Side-chain variants of a minibinder against an ABC transporter domain-containing protein

The target was an ABC transporter domain-containing protein, with the sequence: MSEVVLQVNKVTQRFGGLVALSDVSMEVSEGEIVGIIGPNGAGKTTLFNVITGMYCPTEGKVFMLGKDVTGWKPHEITRAGFSRTFQNIRLFPKMTVLDNVLVGMHTNTRAGLPSAIFNTKAKREEERQMEERAGELLRLLGLYEVRYEMSTSLPYGDQRKLEIARALATQPKLLLLDEPAAGMNEQETKELLDIVMKLKQMDYTVLLIEHDMKFVMNICERIYVLDNGALIADGVPEKIRSSQAVIEAYLGKED

The starting binder had the sequence: MSFVQKLLKMLAQMGPENFNDDDWIYLSFILHQYTEEEVRELIKDFPEDERETIMELYREIVQ

Predicted starting complex, target first:
Amino acid sequence: MSEVVLQVNKVTQRFGGLVALSDVSMEVSEGEIVGIIGPNGAGKTTLFNVITGMYCPTEGKVFMLGKDVTGWKPHEITRAGFSRTFQNIRLFPKMTVLDNVLVGMHTNTRAGLPSAIFNTKAKREEERQMEERAGELLRLLGLYEVRYEMSTSLPYGDQRKLEIARALATQPKLLLLDEPAAGMNEQETKELLDIVMKLKQMDYTVLLIEHDMKFVMNICERIYVLDNGALIADGVPEKIRSSQAVIEAYLGKED
Amino acid sequence: MSFVQKLLKMLAQMGPENFNDDDWIYLSFILHQYTEEEVRELIKDFPEDERETIMELYREIVQ
């Protein structure tokens, strides 16, 4: 019925003497919006980096649609279907809004060897089709009218939406969002929530990390809570909201 | 210039010391689609220093 898109199985990640993740297991099923929350330093970004091939875990396995992808390089992971945004916005500053989305399109393009050799009408048509699809992604994110502007001229919240559009351009089977609401005002956060709900309606599978329970409680169907590198709780939002272990983990940390 | 040529020129002019991890990831996506010979053809009209920078990056990333 629901297929498991991501399985993390007993992952441990060490950096010298520091254990950043300890025996972490989780999964994400097709069509789910799943959240990872926890205090600062809990290991959330380290977990995303393991899943996306930035780190090879010290122990444990990562599976994508049942296939062992542990230790695969980031470009292999992305081509296979996992795409992410990053905690800090990373846009190419001398490229337009449209061009930034086209970067994502080129991870799966067929505009490589045959088109480059022949420099043909087929190459020009493929590029036109990519621009059209990129425009459609920008319409989804509300950025079409500014597609020819430099990406750095956008307000912060729009730059975040553009980063999401670039990740979507890779046609992901799992979209990973790294603190997507960080730095957003109340209106921008509302718009982001609406976008993620649209992605769910389009059958995207989303895994996101956030510090703030309020955003996660409004959108996620399952929540994993990470503290000091270990998962301390998981479940539906109502279970997490009332969990004493989760409350204590947040109270014991600096805000 | 094609989109890929524009991207390569921008990266060579920025210099690899100014790349963050995300820049390396997206550059890796694009460069793995091409052989070394194809990249040389794409950049044949770039200044020599830019061509050398791009080919060094290609070998570091695709190797």

All structures and effects on binding described here were computed, not measured.

The first mutant combined Y26→L and I30→H, both in helix 2 of the binder. The starting design, which served as the parent sequence, could not be placed reliably on the target, so neither original residue had assignable contacts. The pair gave a predicted loss in binding. The mutant's placement was also uncertain, leaving no structural explanation, and the changes were dropped.

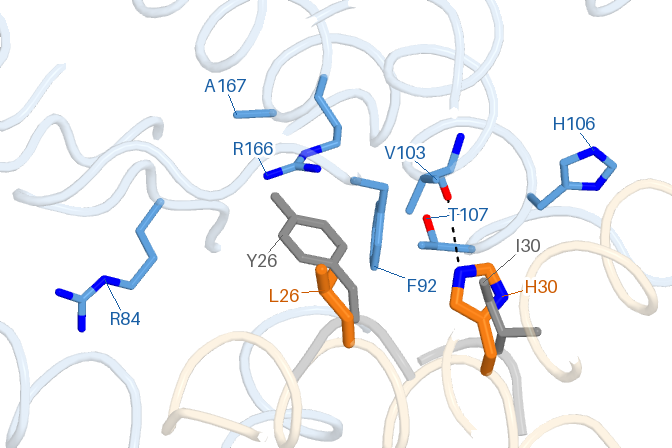
Binder changes Y26→L and I30→H near target F92, V103, H106 and T107, with old side chains in gray, new ones in orange and target residues in blue. Here and below, any dashes link polar atoms that lie close in one sampled model; a bond that most other predictions lack is treated as absent in the text.

In helix 3 of the binder, E38→W exchanged an acidic residue with unknown partners for a large aromatic one. Predicted binding was essentially unchanged. The model still settled on no clear binding mode, and E38 was retained.

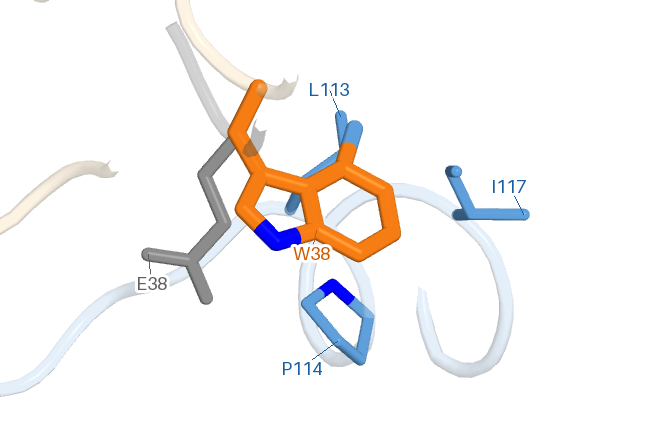
Binder change E38→W beside target L113, P114 and I117.

F3→K put a charge into binder helix 1, while the accompanying I25→F enlarged a hydrophobic side chain in helix 2. What the old residues touched was unresolved. A predicted loss followed. Without a dependable model of the complex it could not be explained or assigned to either change, and neither was kept.

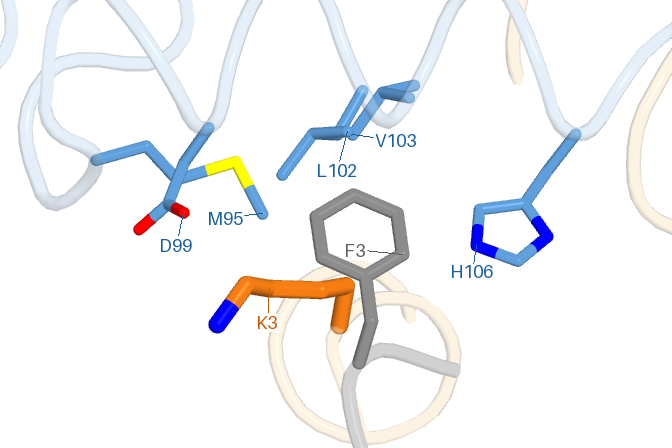
Binder change F3→K with target M95, D99, L102, V103 and H106.

I25→V shortened the same helix 2 isoleucine, still without defined partners, by one carbon. The change was neutral in the prediction. The valine only grazed target M54, which suggested that it contributed little, and the parent sequence stayed as it was.

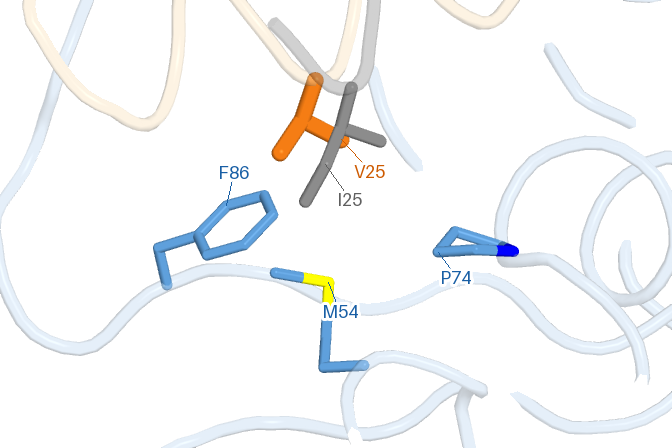
Binder change I25→V near target M54, P74 and F86.

V4→S replaced a small hydrophobic residue of binder helix 1, whose contacts were likewise undetermined, with a polar one. The result was a predicted loss, and V4 was retained. Removing nonpolar surface may have been the cost, but the mutant's position on the target was too uncertain to tell.

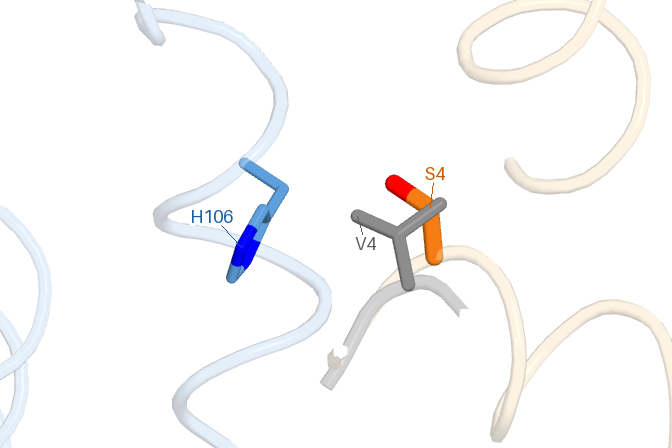
Binder change V4→S beside target H106.

F29→I substituted a branched aliphatic side chain for an aromatic ring in binder helix 2, where no contacts had been established. This produced a large predicted gain. The binder now took a well-defined position, with I29 lying against target H75, T78, R79 and T107. This patch between target helices probably accommodated a compact hydrophobic group better than a wide, rigid ring. The mutant became the parent sequence.

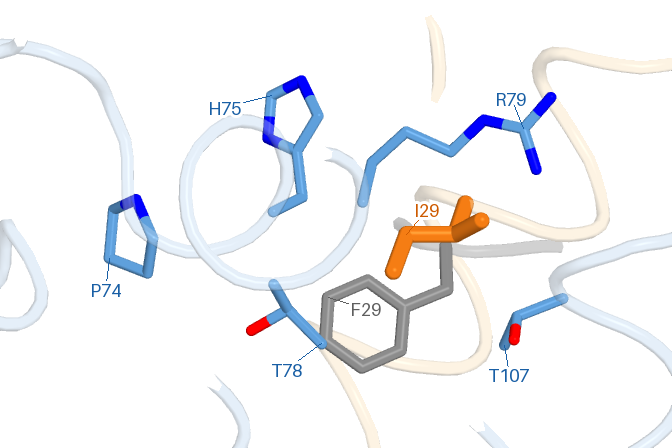
Binder change F29→I among target H75, T78, R79 and T107.

The neighboring binder residue, I30, rested on target V103, H106 and T107, and I30→L moved its branch point without altering its size. The model returned a large predicted loss. Leucine made no lasting contact with the target. Although binder L7 reached target V103, the salt bridge from binder K6 to target D99 disappeared, as did the contacts of binder M14 with target P93 and binder Y26 with target G104. Side-chain shape here appeared to influence how both helices were seated, and I30 was kept.

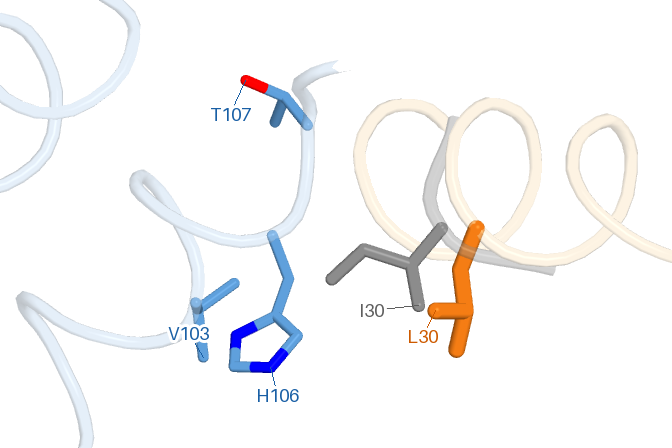
Binder change I30→L with target V103, H106 and T107.

L7→F and D22→V were made together. In binder helix 1, L7 had touched target M95. In helix 2, D22 had lain against target F86 and formed a salt bridge with R166, but sat close to the like charge of E163. The combination brought a predicted gain, and both changes entered the parent sequence. F7 spread across target F92, M95 and V103, while V22 met F86, R90 and F92. Binder D21 also acquired a salt bridge to target R90, and binder Y26 reached target F92, although some contacts elsewhere lapsed. Fuller coverage of the hydrophobic surface and relief of charge repulsion were both plausible causes, but the two changes were not tested separately.

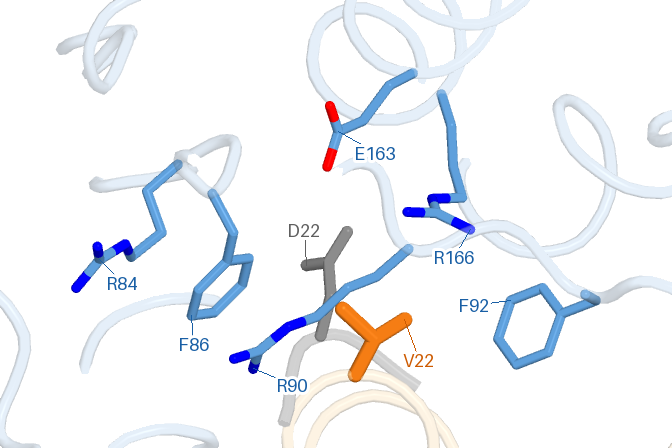
Binder change D22→V near target F86, R90, F92, E163 and R166.

Another mutant paired F3→R with D23→P. Binder F3 had covered target M95, D99, L102, V103 and H106, whereas D23, early in helix 2, only brushed target F92. Together they caused a large predicted loss and were discarded. R3 kept target L102 and H106 and reached toward E127 and E131, forming a salt bridge with the latter, and P23 touched target R90, L91, F92 and R166. Meanwhile, binder K6 lost its salt bridge to target D99, and binder M10 left target F92 and K94. The arginine may have drawn helix 1 out of place, or the proline, which lacks a backbone NH, may have disturbed helix 2.

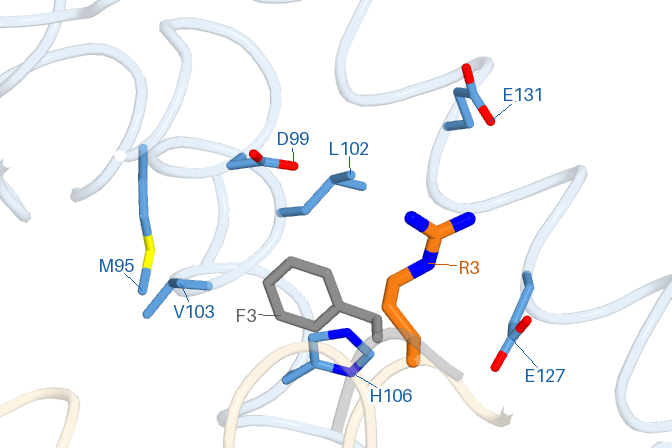
Binder change F3→R with target D99, L102, H106, E127 and E131.

D21→I removed a charge from the start of binder helix 2, where the aspartate had contacted target M54 and F86 and paired with R90. There was no appreciable predicted gain or loss. Isoleucine stayed against M54 and F86 without the salt bridge, so added hydrophobic contact may have offset the missing charge pair. D21 remained in the parent sequence.

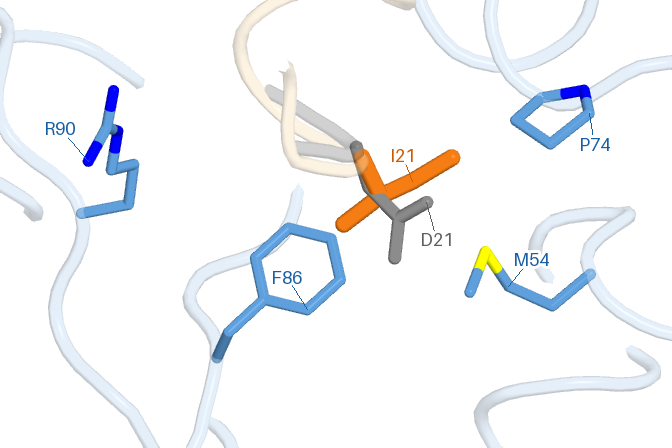
Binder change D21→I beside target M54, F86 and R90.

F3→A cut the helix 1 side chain that lay across target M95, D99, L102, V103 and H106 down to a methyl group. A predicted gain resulted, and the change was carried forward. Alanine touched only D99 and L102, but the surrounding interface shifted. Binder V4 met target H106 as binder I30 left it, binder Y26 moved from target V103 to G104, and binder Y34 reached target L113. A smaller residue probably allowed the binder to settle more favorably, even though the ring itself had touched more of the target.

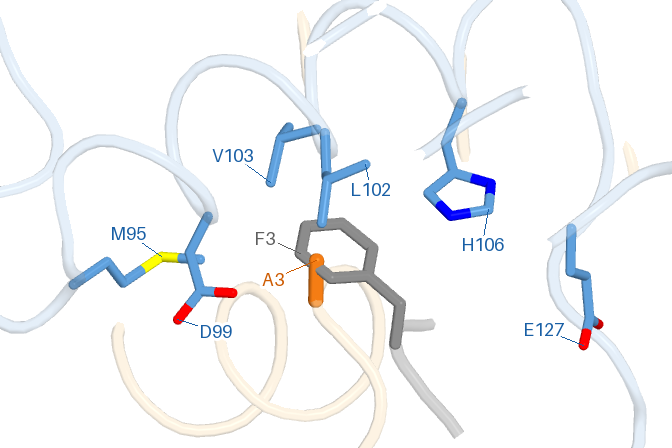
Binder change F3→A among target M95, D99, L102, V103 and H106.

In binder helix 3, E38 formed a salt bridge with target R110 and leaned on L113, and E38→Q neutralized it at nearly constant size. Predicted binding held level. Both the glutamine and binder Y34 shifted from target L113 to I117. The salt bridge thus seemed dispensable, as exposed charge pairs often are, but the change was not adopted.

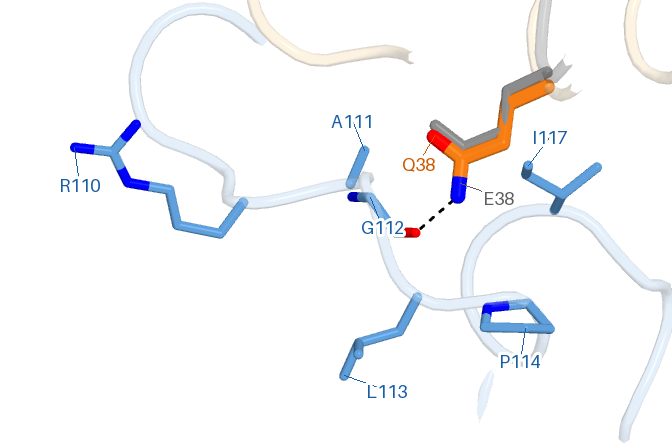
Binder change E38→Q near target R110, L113 and I117.

Y26→L and I29→K altered the middle of binder helix 2. Y26 had contacted target F92, G104, T107, R166 and T170, and I29 had occupied the patch formed by H75, T78, R79 and T107. The predicted loss was large. L26 retained only F92, and K29 only T78 and T107. Leucine presumably lacked the reach of tyrosine, while lysine brought a positive charge toward target R79, although their separate costs were unknown. A new salt bridge between binder D23 and target R90 did not compensate, and the parent sequence stood.

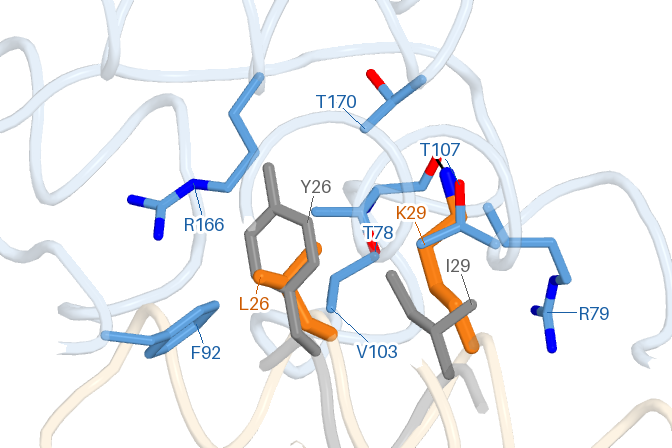
Binder changes Y26→L and I29→K with target T78, R79, F92, T107, R166 and T170.

I29→A truncated the binder residue seated on target H75, T78, R79 and T107, and was combined with E38→L at the position adjoining target R110 and L113. This mutant showed a large predicted loss and was set aside. A29 no longer reached T78 or R79, binder I25 slipped from target P74 and T78 toward F86, and L38 found no stable partner. Because position 38 had tolerated other substitutions, an underfilled site at position 29 was the likelier cause, though it was not isolated.

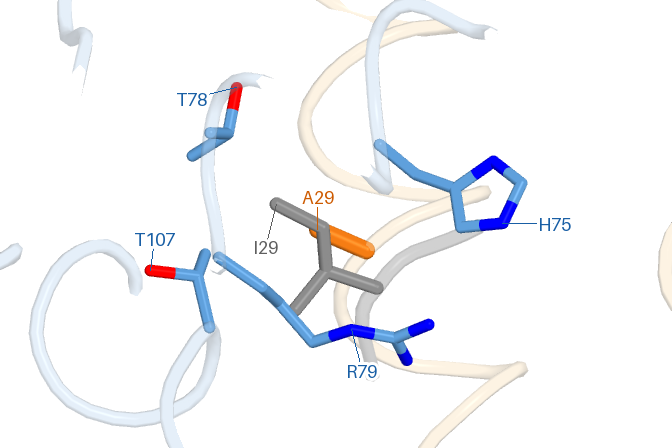
Binder change I29→A among target H75, T78, R79 and T107.

K6→R in binder helix 1 was tested with N20→T in the loop before helix 2. The lysine had formed a salt bridge with target D99, and the asparagine had rested against target R90. The prediction was about the same as for the parent sequence. Arginine preserved the salt bridge, while threonine made only marginal contact with R90. Either basic residue apparently served at position 6, and neither change was taken up.

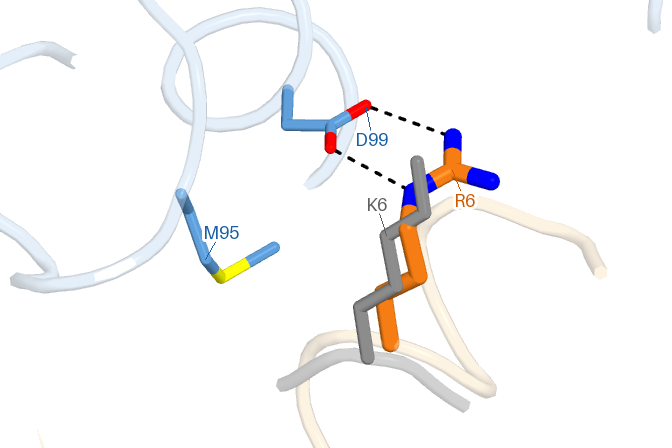
Binder change K6→R beside target M95 and D99.

A3→T introduced a small polar side chain where the binder's alanine touched target D99 and L102. It made little difference to predicted binding. Threonine formed a hydrogen bond to D99 and extended its contacts to target V103 and H106. The position seemed to accept either small residue, with the hydrogen bond perhaps only repaying the cost of taking a hydroxyl out of water. A3 was retained.

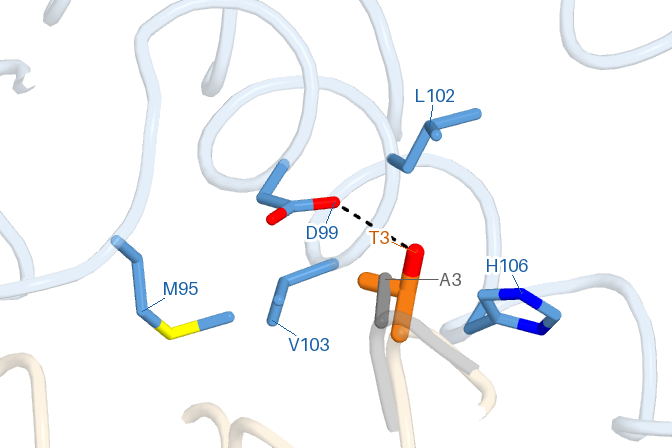
Binder change A3→T with target D99, L102, V103 and H106.

Y26→W enlarged the aromatic residue of binder helix 2 that lay against target F92, G104, T107, R166 and T170. The outcome was a predicted loss. Tryptophan touched the same residues, but binder D21, V22 and I25 lost their respective contacts with target F86, F92 and T78. New interactions, including a hydrogen bond from binder S28 to target H75, did not make up the difference. The larger ring probably nudged the helix away from its preferred fit, and Y26 was kept.

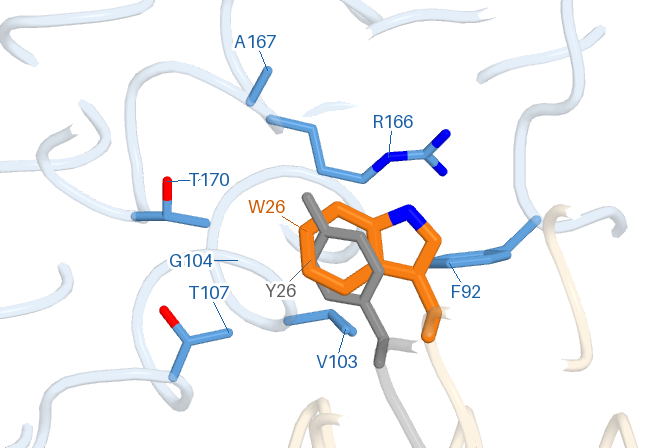
Binder change Y26→W among target F92, G104, T107, R166 and T170.

F7→Y added a hydroxyl to the binder ring covering target F92, M95 and V103, and E38→L replaced the glutamate next to target R110 and L113. The two led to a predicted loss and were not retained. Y7 kept the same partners, L38 moved to target G112 and I117, and binder Y34 lost target L113. A hydroxyl in a nonpolar site may have been unfavorable, but a contribution from the leucine could not be excluded.

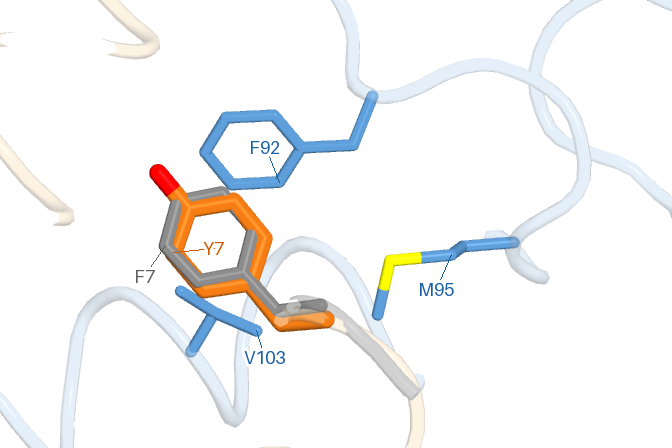
Binder change F7→Y near target F92, M95 and V103.

The best design of the series carried F3→A, L7→F, D22→V and F29→I. It showed a large predicted gain over the starting binder and had a confidently modelled interface.

Its sequence was: MSAVQKFLKMLAQMGPENFNDVDWIYLSIILHQYTEEEVRELIKDFPEDERETIMELYREIVQ

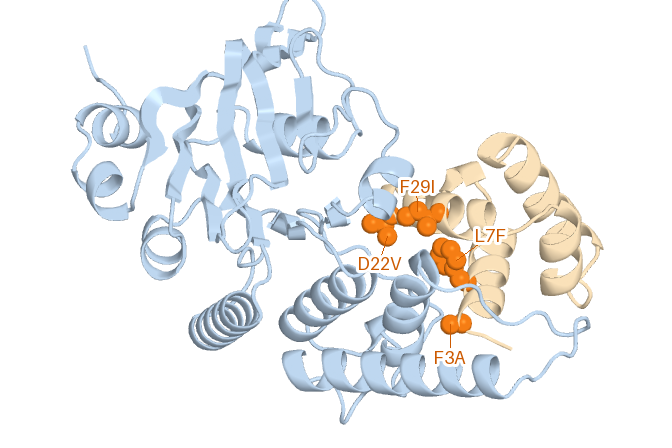
The whole final complex, with the target in pale blue, the binder in pale orange and the side chains introduced by F3→A, L7→F, D22→V and F29→I as orange spheres.

Overall, the predictions favored a binder whose helix 2 presented closely fitted hydrophobic and aromatic side chains. The clearest preferences were isoleucine at position 29, against target H75, T78, R79 and T107, isoleucine over leucine at position 30, and tyrosine at position 26, spanning target F92, G104, T107, R166 and T170. Phenylalanine at binder position 7 and valine at 22 were favored as a pair around target F92, and position 3 was best kept small, as alanine or threonine, beside target D99 and L102. A basic residue at binder position 6 paired with target D99, whereas the salt bridges from positions 21 and 38 could each be given up at little predicted cost.

The predictions argued against excess bulk, namely phenylalanine at binder position 3 or 29 and tryptophan at 26. On the less direct evidence of double mutants, they also disfavored a long basic residue at 3, tyrosine at 7, proline at 23, leucine at 26, and alanine or lysine at 29. In these models, side chains that let both helices sit well on the target appeared to matter more than extra contacts at any one position.